Biochemist: The surface our binder covers on this bacterial dCTP deaminase is a patch of strands and neighbouring loops, where hydrophobic side chains lie among charged ones. The binder is a 71-residue minibinder.

Here is the target: MSILTRDEILNEIRQGNIKIEPFALEQVGPASVDLHLSNEFRIFKNIRRVVEIRENANYEDITEKIKIDDHLILMPGEMVLGITIEKITLSPSICGWLEGRSRFARLGLLVHISTSFMQPGISNKQCLEIINFSPMPIALHPGTAICQFIFQKTLGEAIYEGRFKEQNEDSF

And the starting design: DAERELRRAHRAYERVGGPLAARVEFFRNPFDGGRLEAYLNVYPNPKADQPEYRRALRDLRRALRRFNRSQ

Backbone model:
Amino acid sequence: MSILTRDEILNEIRQGNIKIEPFALEQVGPASVDLHLSNEFRIFKNIRRVVEIRENANYEDITEKIKIDDHLILMPGEMVLGITIEKITLSPSICGWLEGRSRFARLGLLVHISTSFMQPGISNKQCLEIINFSPMPIALHPGTAICQFIFQKTLGEAIYEGRFKEQNEDSF
Amino acid sequence: DAERELRRAHRAYERVGGPLAARVEFFRNPFDGGRLEAYLNVYPNPKADQPEYRRALRDLRRALRRFNRSQ
């Protein structure tokens, strides 16, 4: 029940317990896999009401989907939703963790708020909660290796059946 | 005057591309004497190759550069 190192990640991919689409060996670090920012985003609407945090809250009501050709400027304090290029499929025996990269975090870039844990059985692209915490505008460039994914074996098996199990750029 | 030109170019681009065609943001840089800077996000449009669309975008980018130089 340990975090998988490079060789163990590659072994689980070979055995079909981890699937990453698209995948290149260059993405694999010592104990993580780098993931790339797509050109699909959701920007927040200018609404003039309080957003209520309730079970029926829906981020789609307060955001609009866009595609970006070259880059997206985030002003200080601005948040957008992004999504990874890679689809990750996890067997019932493997969970995952999405983390930023220190290179970008030290520039004030946050890539998730509090939802880094990925359940066994997902087969999805990773939605990113991207926030500029720096005092300067930041440019996001599609194709950047913006985050990393860490894999861990579970004790026992489980399968996630929730809303985001098969999330992709069309459904997020 | 440069700000007025930039806002006019932005509205002209929105007339061809719609209200979400581009976003202009202003930033007062606290690390550069409070100098005002402008940033542009341009969103893709399926009609981007049409001459009027490309001209409006060129005018907007030119106005943006002129604004930033004038600050």
């Amino acid at each position: 029940m340990s975090i998988l190192t490079r060789d163990e990640i590659l072994n689980e991919i070979r055995q079909g317990n981890i699937k990453i689409e698209p995948f290149a060996l260059e993405q694999v670090g010592p104990a993580s896999v780098d993931l790339h920012l797509s050109n699909e985003f959701r920007i927040f609407k200018n609404i003039r009401r309080v957003v209520e945090i309730r079970e029926n809250a829906n981020y789609e009501d307060i955001t609009e989907k866009i595609k970006i050709d070259d880059h997206l400027i985030l002003m200080p304090g601005e948040m957008v939703l992004g999504i990874t290029i890679e689809k990750i499929t996890l067997s019932p025996s493997i969970c995952g963790w999405l983390e930023g990269r220190s290179r970008f975090a030290r520039l004030g870039l946050l890539v998730h708020i509090s939802t880094s844990f990925m359940q066994p059985g997902i087969s999805n692209k990773q939605c990113l909660e991207i926030i500029n915490f720096s005092p300067m505008p930041i440019a996001l460039h599609p194709g950047t290796a913006i985050c990393q994914f860490i894999f861990q074996k579970t004790l026992g098996e489980a399968i996630y059946e929730g809303r985001f199990k098969e999330q992709n750029e069309d459904s997020f | 005057d440069a700000e007025r030109e930039l806002r006019r170019a932005h509205r002209a681009y929105e007339r061809v591309g719609g209200p979400l065609a581009a976003r202009v943001e202003f930033f007062r840089n606290p690390f550069d004497g409070g100098r005002l800077e402008a940033y542009l996000n341009v969103y893709p449009n399926p009609k981007a190759d049409q001459p009027e669309y490309r001209r409006a975008l060129r005018d907007l980018r030119r106005a943006l550069r002129r604004f930033n130089r004038s600050q």

How does the binder sit on that patch?

Structural biologist: It presents two strands and their adjoining loops. Its first strand lies over target M75, P76, M136 and P137, its second meets target L72 and I73, and the following loop reaches target I66 to D69. All the structures and outcomes here are computed, and none has been checked by experiment. Each mutant is compared with the template, meaning the best design so far.

Biochemist: Take the binder's first strand. What happens with R to Y at position 23 and F to I at position 26?

Structural biologist: Predicted binding is much weaker. In the template, binder R23 forms a salt bridge with target E78, while binder F26 only grazes target M75. The mutant cannot be placed reliably, so there are no new contacts to read. Losing the charge pair is a plausible cause, but the swaps come together.

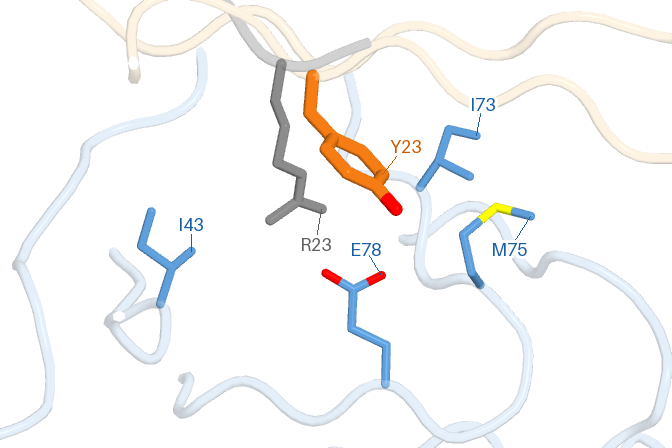
R to Y at position 23 with target I43, I73, M75 and E78; close-ups show old side chains in gray, new ones in orange and target residues in blue. Only one of the repeated predictions is pictured each time, with dashes for its possible hydrogen bonds; the discussion ignores those that don't recur across predictions.

Biochemist: How about E to D at position 25 with F to L at position 26?

Structural biologist: Predicted affinity rises, and this mutant becomes the template. Binder D25 rests against target M75 as the longer glutamate does, and L26 makes no lasting contact where phenylalanine brushes that methionine. These contacts don't explain the gain, and neither swap can claim it alone.

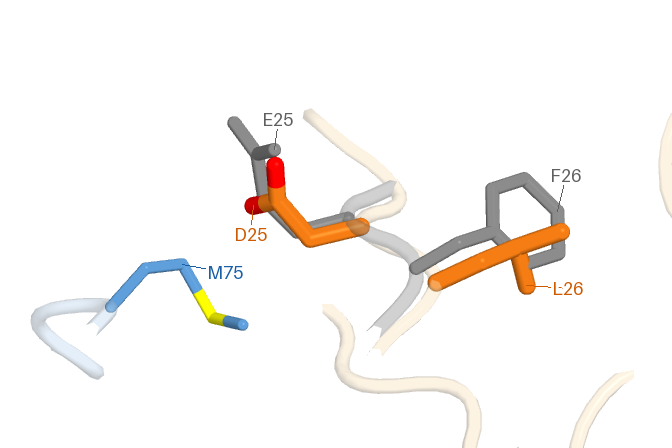
E to D at position 25 and F to L at position 26, with target M75.

Biochemist: Suppose we combine L to M at position 20, Y to R at position 39 and Y to T at position 43.

Structural biologist: That gives far weaker predicted binding, with no dependable pose. In the template, binder L20 lies against target E64, binder Y39 against target I73 and P137, and binder Y43 against target I43, I66 and I68. Both rings cover hydrophobic surface, which charged arginine and small threonine probably suit poorly, though the blame can't be divided.

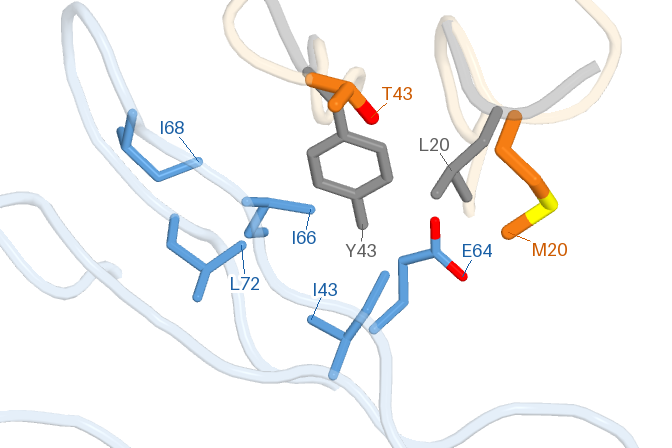
Y to T at position 43 and L to M at position 20, laid onto the template's pose, with target I43, E64, I66, I68 and L72.

Biochemist: And F to I at position 31, together with L to V at position 40?

Structural biologist: Predicted affinity falls. Binder F31 sits in a loop against target P135 and M136, and isoleucine holds no steady contact there. On the second strand, valine skims target I73 just as leucine does. The lost packing is the visible difference, but the valine could matter through the binder's own fold.

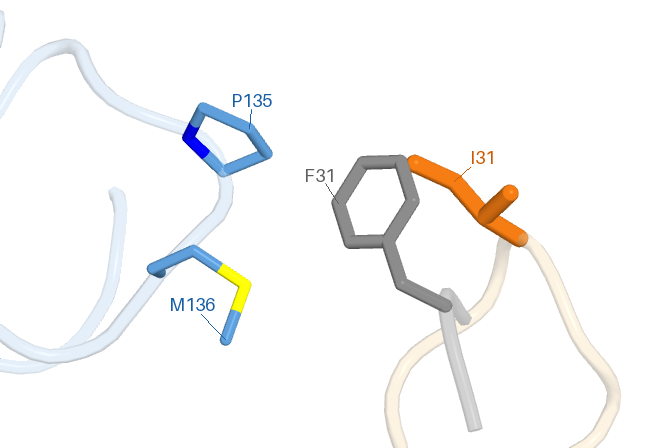
F to I at position 31, with target P135 and M136.

Biochemist: What of R to H at position 23, N to I at position 29 and Y to V at position 43?

Structural biologist: Binding is predicted to be much weaker, and the binder's placement becomes uncertain. The swaps replace the arginine paired with target E78, an asparagine resting on target M136, and the ring covering the target's isoleucines. Histidine is short and mostly neutral, and valine has little reach, so either could contribute.

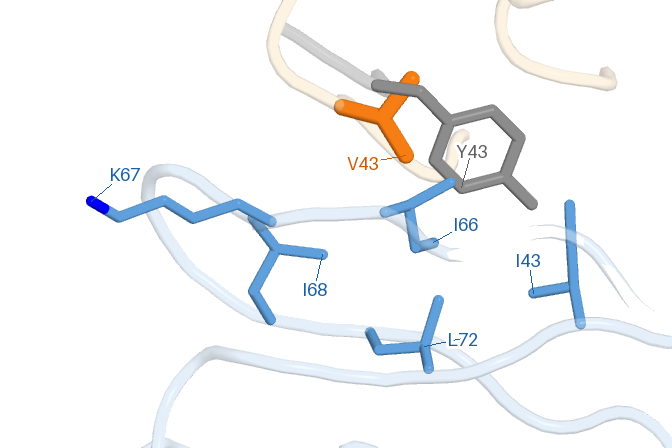
Y to V at position 43, with target I43, I66, K67, I68 and L72.

Biochemist: Consider F to Y at position 27 and N to Y at position 29.

Structural biologist: The pair has weaker predicted binding. Binder Y27 keeps phenylalanine's packing against target M75, P76, M136 and P137, and adds a hydrogen bond to the backbone of target P135. Binder Y29 still touches target M136. However, binder F31 loses its hold on target P135 and M136, perhaps because the larger side chains crowd that corner.

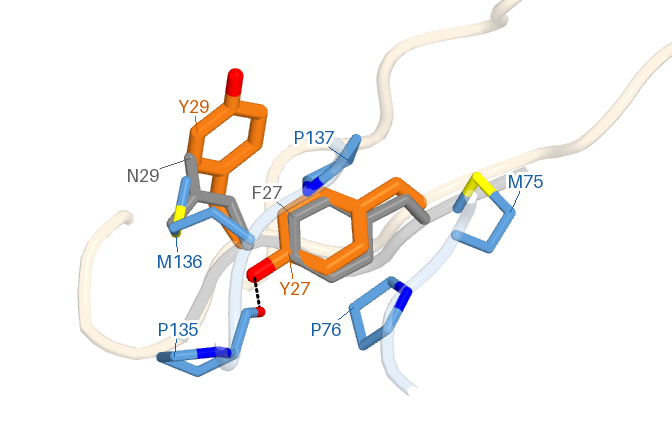
F to Y at position 27 and N to Y at position 29, with target M75, P76, P135, M136 and P137.

Biochemist: What if F to Y at position 27 comes with F to Y at position 31 and N to Q at position 41?

Structural biologist: Predicted affinity falls here too. Both tyrosines preserve the old packing, and binder Y27 again bonds to the backbone of target P135. Binder N41 lies against target L72 and I73 and hydrogen-bonds to the I73 backbone. The longer glutamine keeps that bond and adds one to the backbone of target H71, but stops packing against I73. Binder Y43 also slips off target I43. Extra hydrogen bonds may not repay lost packing.

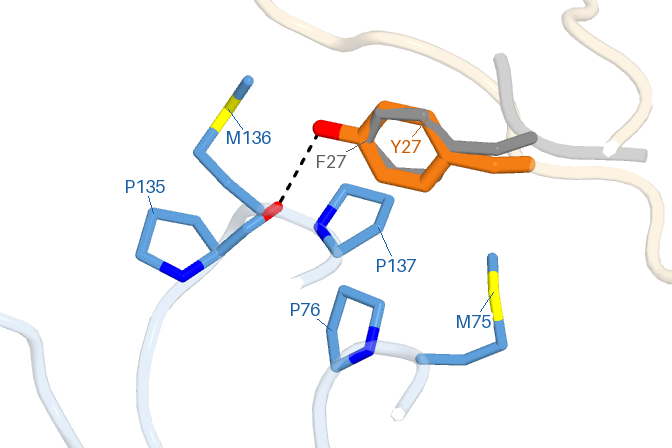
F to Y at position 27, with target M75, P76, P135, M136 and P137.

Biochemist: Now L to M at position 20, N to L at position 41 and V to M at position 42?

Structural biologist: Predicted binding is far weaker, and no trustworthy pose emerges. In the template, binder L20 meets target E64 and binder V42 hardly reaches target I68. Leucine is about asparagine's size, but its side chain cannot hydrogen-bond to the backbone of target I73. That is a reasonable suspect, although the methionines may share the blame.

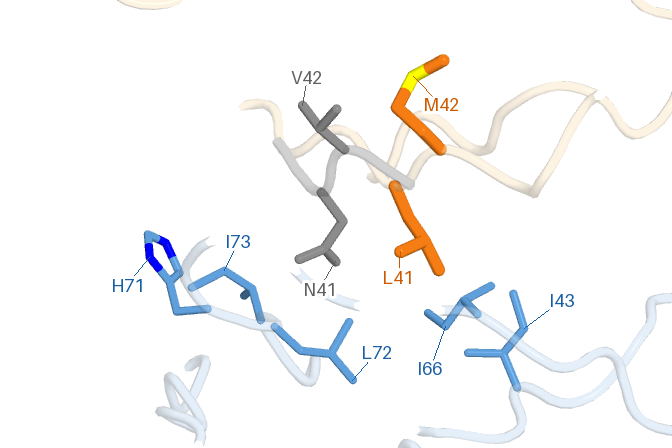
N to L at position 41 and V to M at position 42, with target I43, I66, H71, L72 and I73.

Biochemist: How do L to I at position 20 and F to L at position 27 fare?

Structural biologist: They lower predicted affinity. Isoleucine keeps leucine's contact with target E64. Binder L27 still meets target M75, P76 and P137, but no longer reaches M136, which points toward position 27.

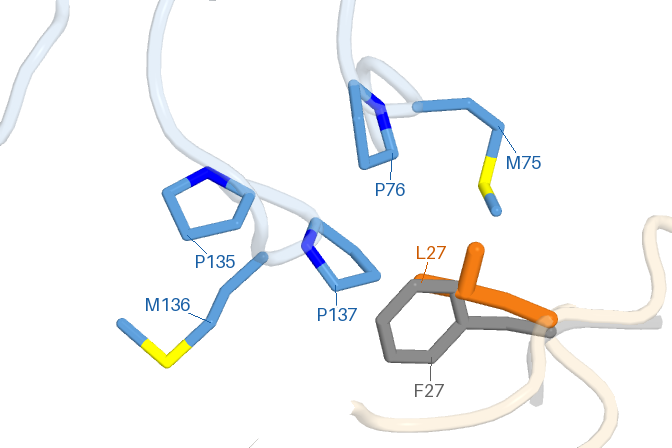
F to L at position 27, with target M75, P76, P135, M136 and P137.

Biochemist: And F to L at position 27 by itself?

Structural biologist: Predicted binding is again weaker, so this swap is enough to do harm. Leucine misses target M136, and binder F31 loses that methionine too. I infer that hydrophobicity alone is insufficient, and that spanning these methionines and prolines takes a broad ring.

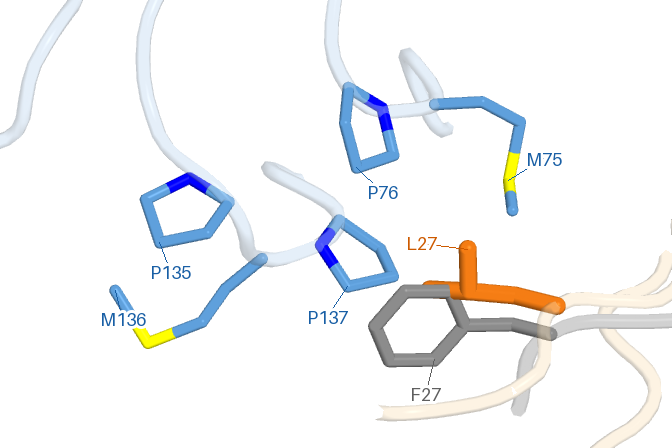
The single swap of F to L at position 27, with target M75, P76, P135, M136 and P137.

Biochemist: In the loop after the second strand, what does P to R at position 44 do?

Structural biologist: Predicted affinity rises sharply, and this mutant is the new template. Proline simply rests against target K67 and D69. Arginine keeps those contacts, forms a salt bridge with D69, and makes a backbone-to-backbone hydrogen bond with K67. Proline has no amide hydrogen to donate, so both backbone and side chain may contribute. Together they seem to outweigh the nearby positive charge of K67.

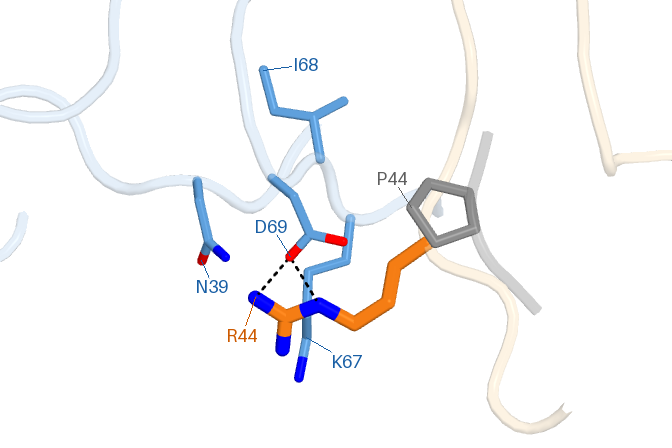
P to R at position 44, with target N39, K67, I68 and D69.

Biochemist: What about F to R at position 27?

Structural biologist: Predicted binding is weaker. Arginine touches target P76 and P137 and hydrogen-bonds to the backbone of target P135, but gives up the ring's contacts with M75 and M136. Binder N29 also loses target M136. A flexible, charged side chain appears to be poor cover for those methionines.

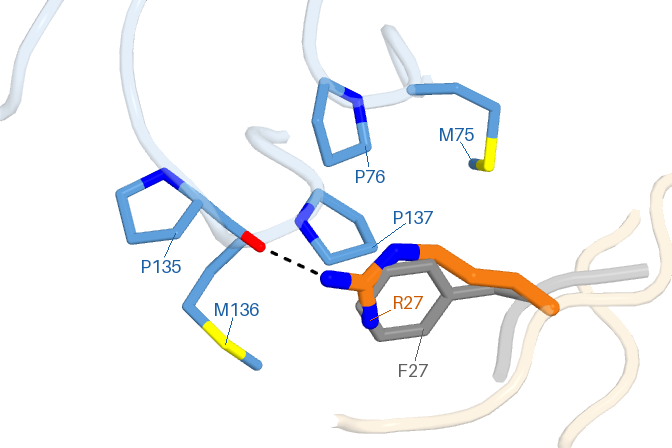
F to R at position 27, with target M75, P76, P135, M136 and P137.

Biochemist: Take Y to L at position 13, F to W at position 27 and E to Y at position 37.

Structural biologist: Predicted binding is stronger, and all these swaps pass into the template. Binder W27 covers target M75, P76, M136 and P137, as phenylalanine does, while binder N29 loses target M136. Position 13 in the first helix and position 37 in the second strand make no steady target contact before or after. The larger ring may fill the patch better, but the other swaps could act through the fold, so tryptophan's share is unknown.

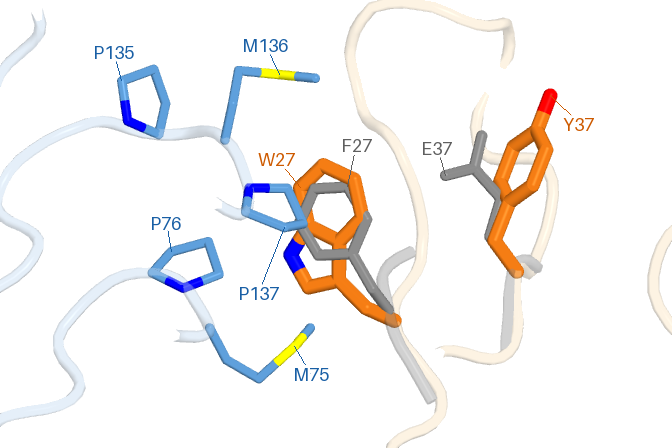
F to W at position 27 and E to Y at position 37, with target M75, P76, P135, M136 and P137.

Biochemist: What follows from F to H at position 31?

Structural biologist: Predicted affinity is about the same, and the template keeps phenylalanine. Histidine only brushes target M136, whereas phenylalanine lies against both P135 and M136. That packing therefore looks dispensable in this template, which cautions against blaming the earlier isoleucine and tyrosine results on its loss alone.

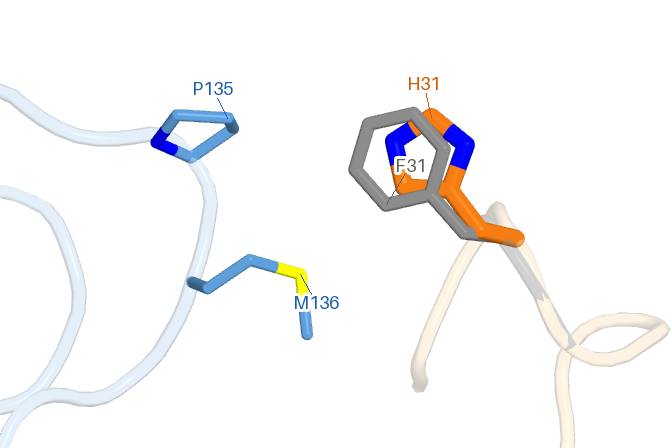
F to H at position 31, with target P135 and M136.

Biochemist: Then N to D at position 41 with R to M at position 44?

Structural biologist: Predicted affinity falls steeply. Binder M44 keeps the backbone bond to target K67, escapes its like charge and packs along K67, I68 and D69, but the salt bridge is gone. Binder D41 retains asparagine's contacts and adds a hydrogen bond to target H71. Binder R23 and L40 gain hydrogen bonds to target I73 and H71 respectively, while binder D25 comes close to the like-charged target E78. The binder loses a positive charge and gains a negative one, which may be costly near the target's acidic residues, though neither swap is isolated.

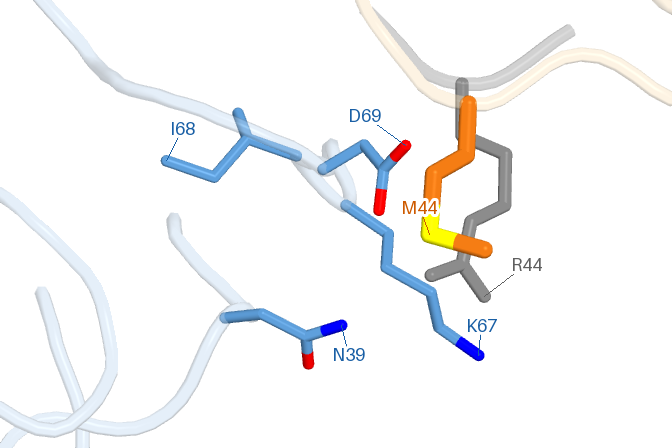
R to M at position 44, with target N39, K67, I68 and D69.

Biochemist: How about R to Y at position 23 alongside Y to W at position 39?

Structural biologist: Much weaker binding is predicted. Binder W39 meets target I73, M75 and P137, just as tyrosine does in this template. Binder Y23 has no stable contact to replace the salt bridge with target E78. That loss is the clearest suspect, although tryptophan's bulk may add to it.

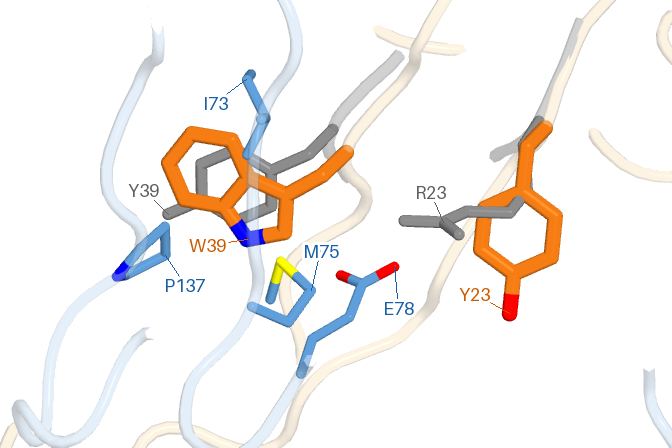
Y to W at position 39 and R to Y at position 23, with target I73, M75, E78 and P137.

Biochemist: Consider Y to I at position 39, N to I at position 41 and Y to L at position 43.

Structural biologist: Predicted binding is far weaker, and the model offers no reliable placement. The swaps remove the ring over target I73, M75 and P137, the amide bonded to the I73 backbone, and the ring over target I43 and I66. Aliphatic side chains probably cannot reproduce that mix of broad packing and hydrogen bonding, but the individual costs are unresolved.

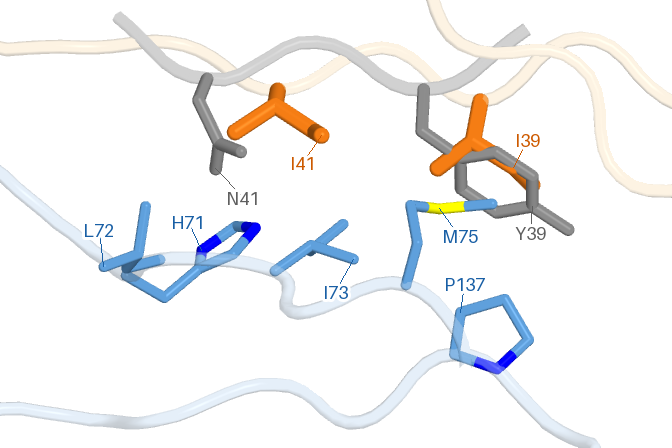
Y to I at position 39 and N to I at position 41, with target H71, L72, I73, M75 and P137.

Biochemist: And R to I at position 23 alone?

Structural biologist: Predicted affinity falls. Isoleucine makes no lasting target contact, the salt bridge to target E78 disappears, and binder D25 now sits near that glutamate. Arginine may both pair with E78 and offset the binder's neighbouring negative charge. That fits the tyrosine and histidine mutants as well.

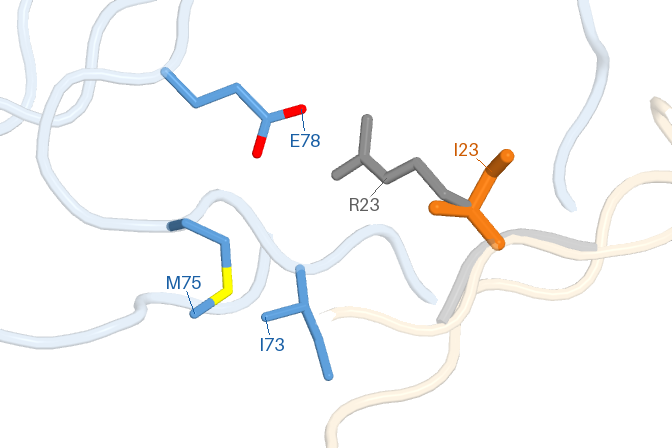
R to I at position 23, with target I73, M75 and E78.

Biochemist: Which design comes out best overall?

Structural biologist: The current template, with a confidently modelled interface and far stronger predicted binding than the start. It carries Y to L at position 13, E to D at position 25, F to L at position 26, F to W at position 27, E to Y at position 37 and P to R at position 44.

Its sequence is: DAERELRRAHRALERVGGPLAARVDLWRNPFDGGRLYAYLNVYRNPKADQPEYRRALRDLRRALRRFNRSQ

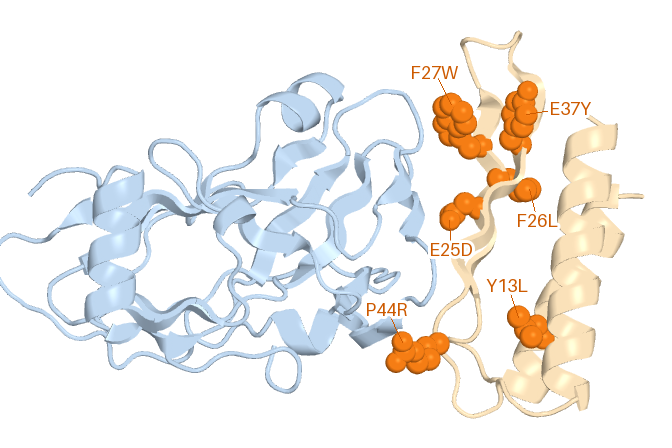
The whole final complex, with the target in pale blue, the binder in pale orange and side chains that differ from the start as orange spheres.

Biochemist: So what does this target want from a binder?

Structural biologist: The predictions favor arginines at binder positions 23 and 44, paired with target E78 and D69, with the backbone at 44 bonded to target K67. They also favor a broad aromatic ring at 27, tryptophan in the best design, across the target's methionines and prolines. Single swaps support all those positions.

Combined swaps suggest, less firmly, keeping tyrosines at binder positions 39 and 43 over the target's isoleucines, and asparagine at 41 for the backbone of target I73. Position 31 tolerates histidine. The predictions argue against removing either arginine, putting leucine or arginine at 27, or trading hydrophobic packing for an extra hydrogen bond.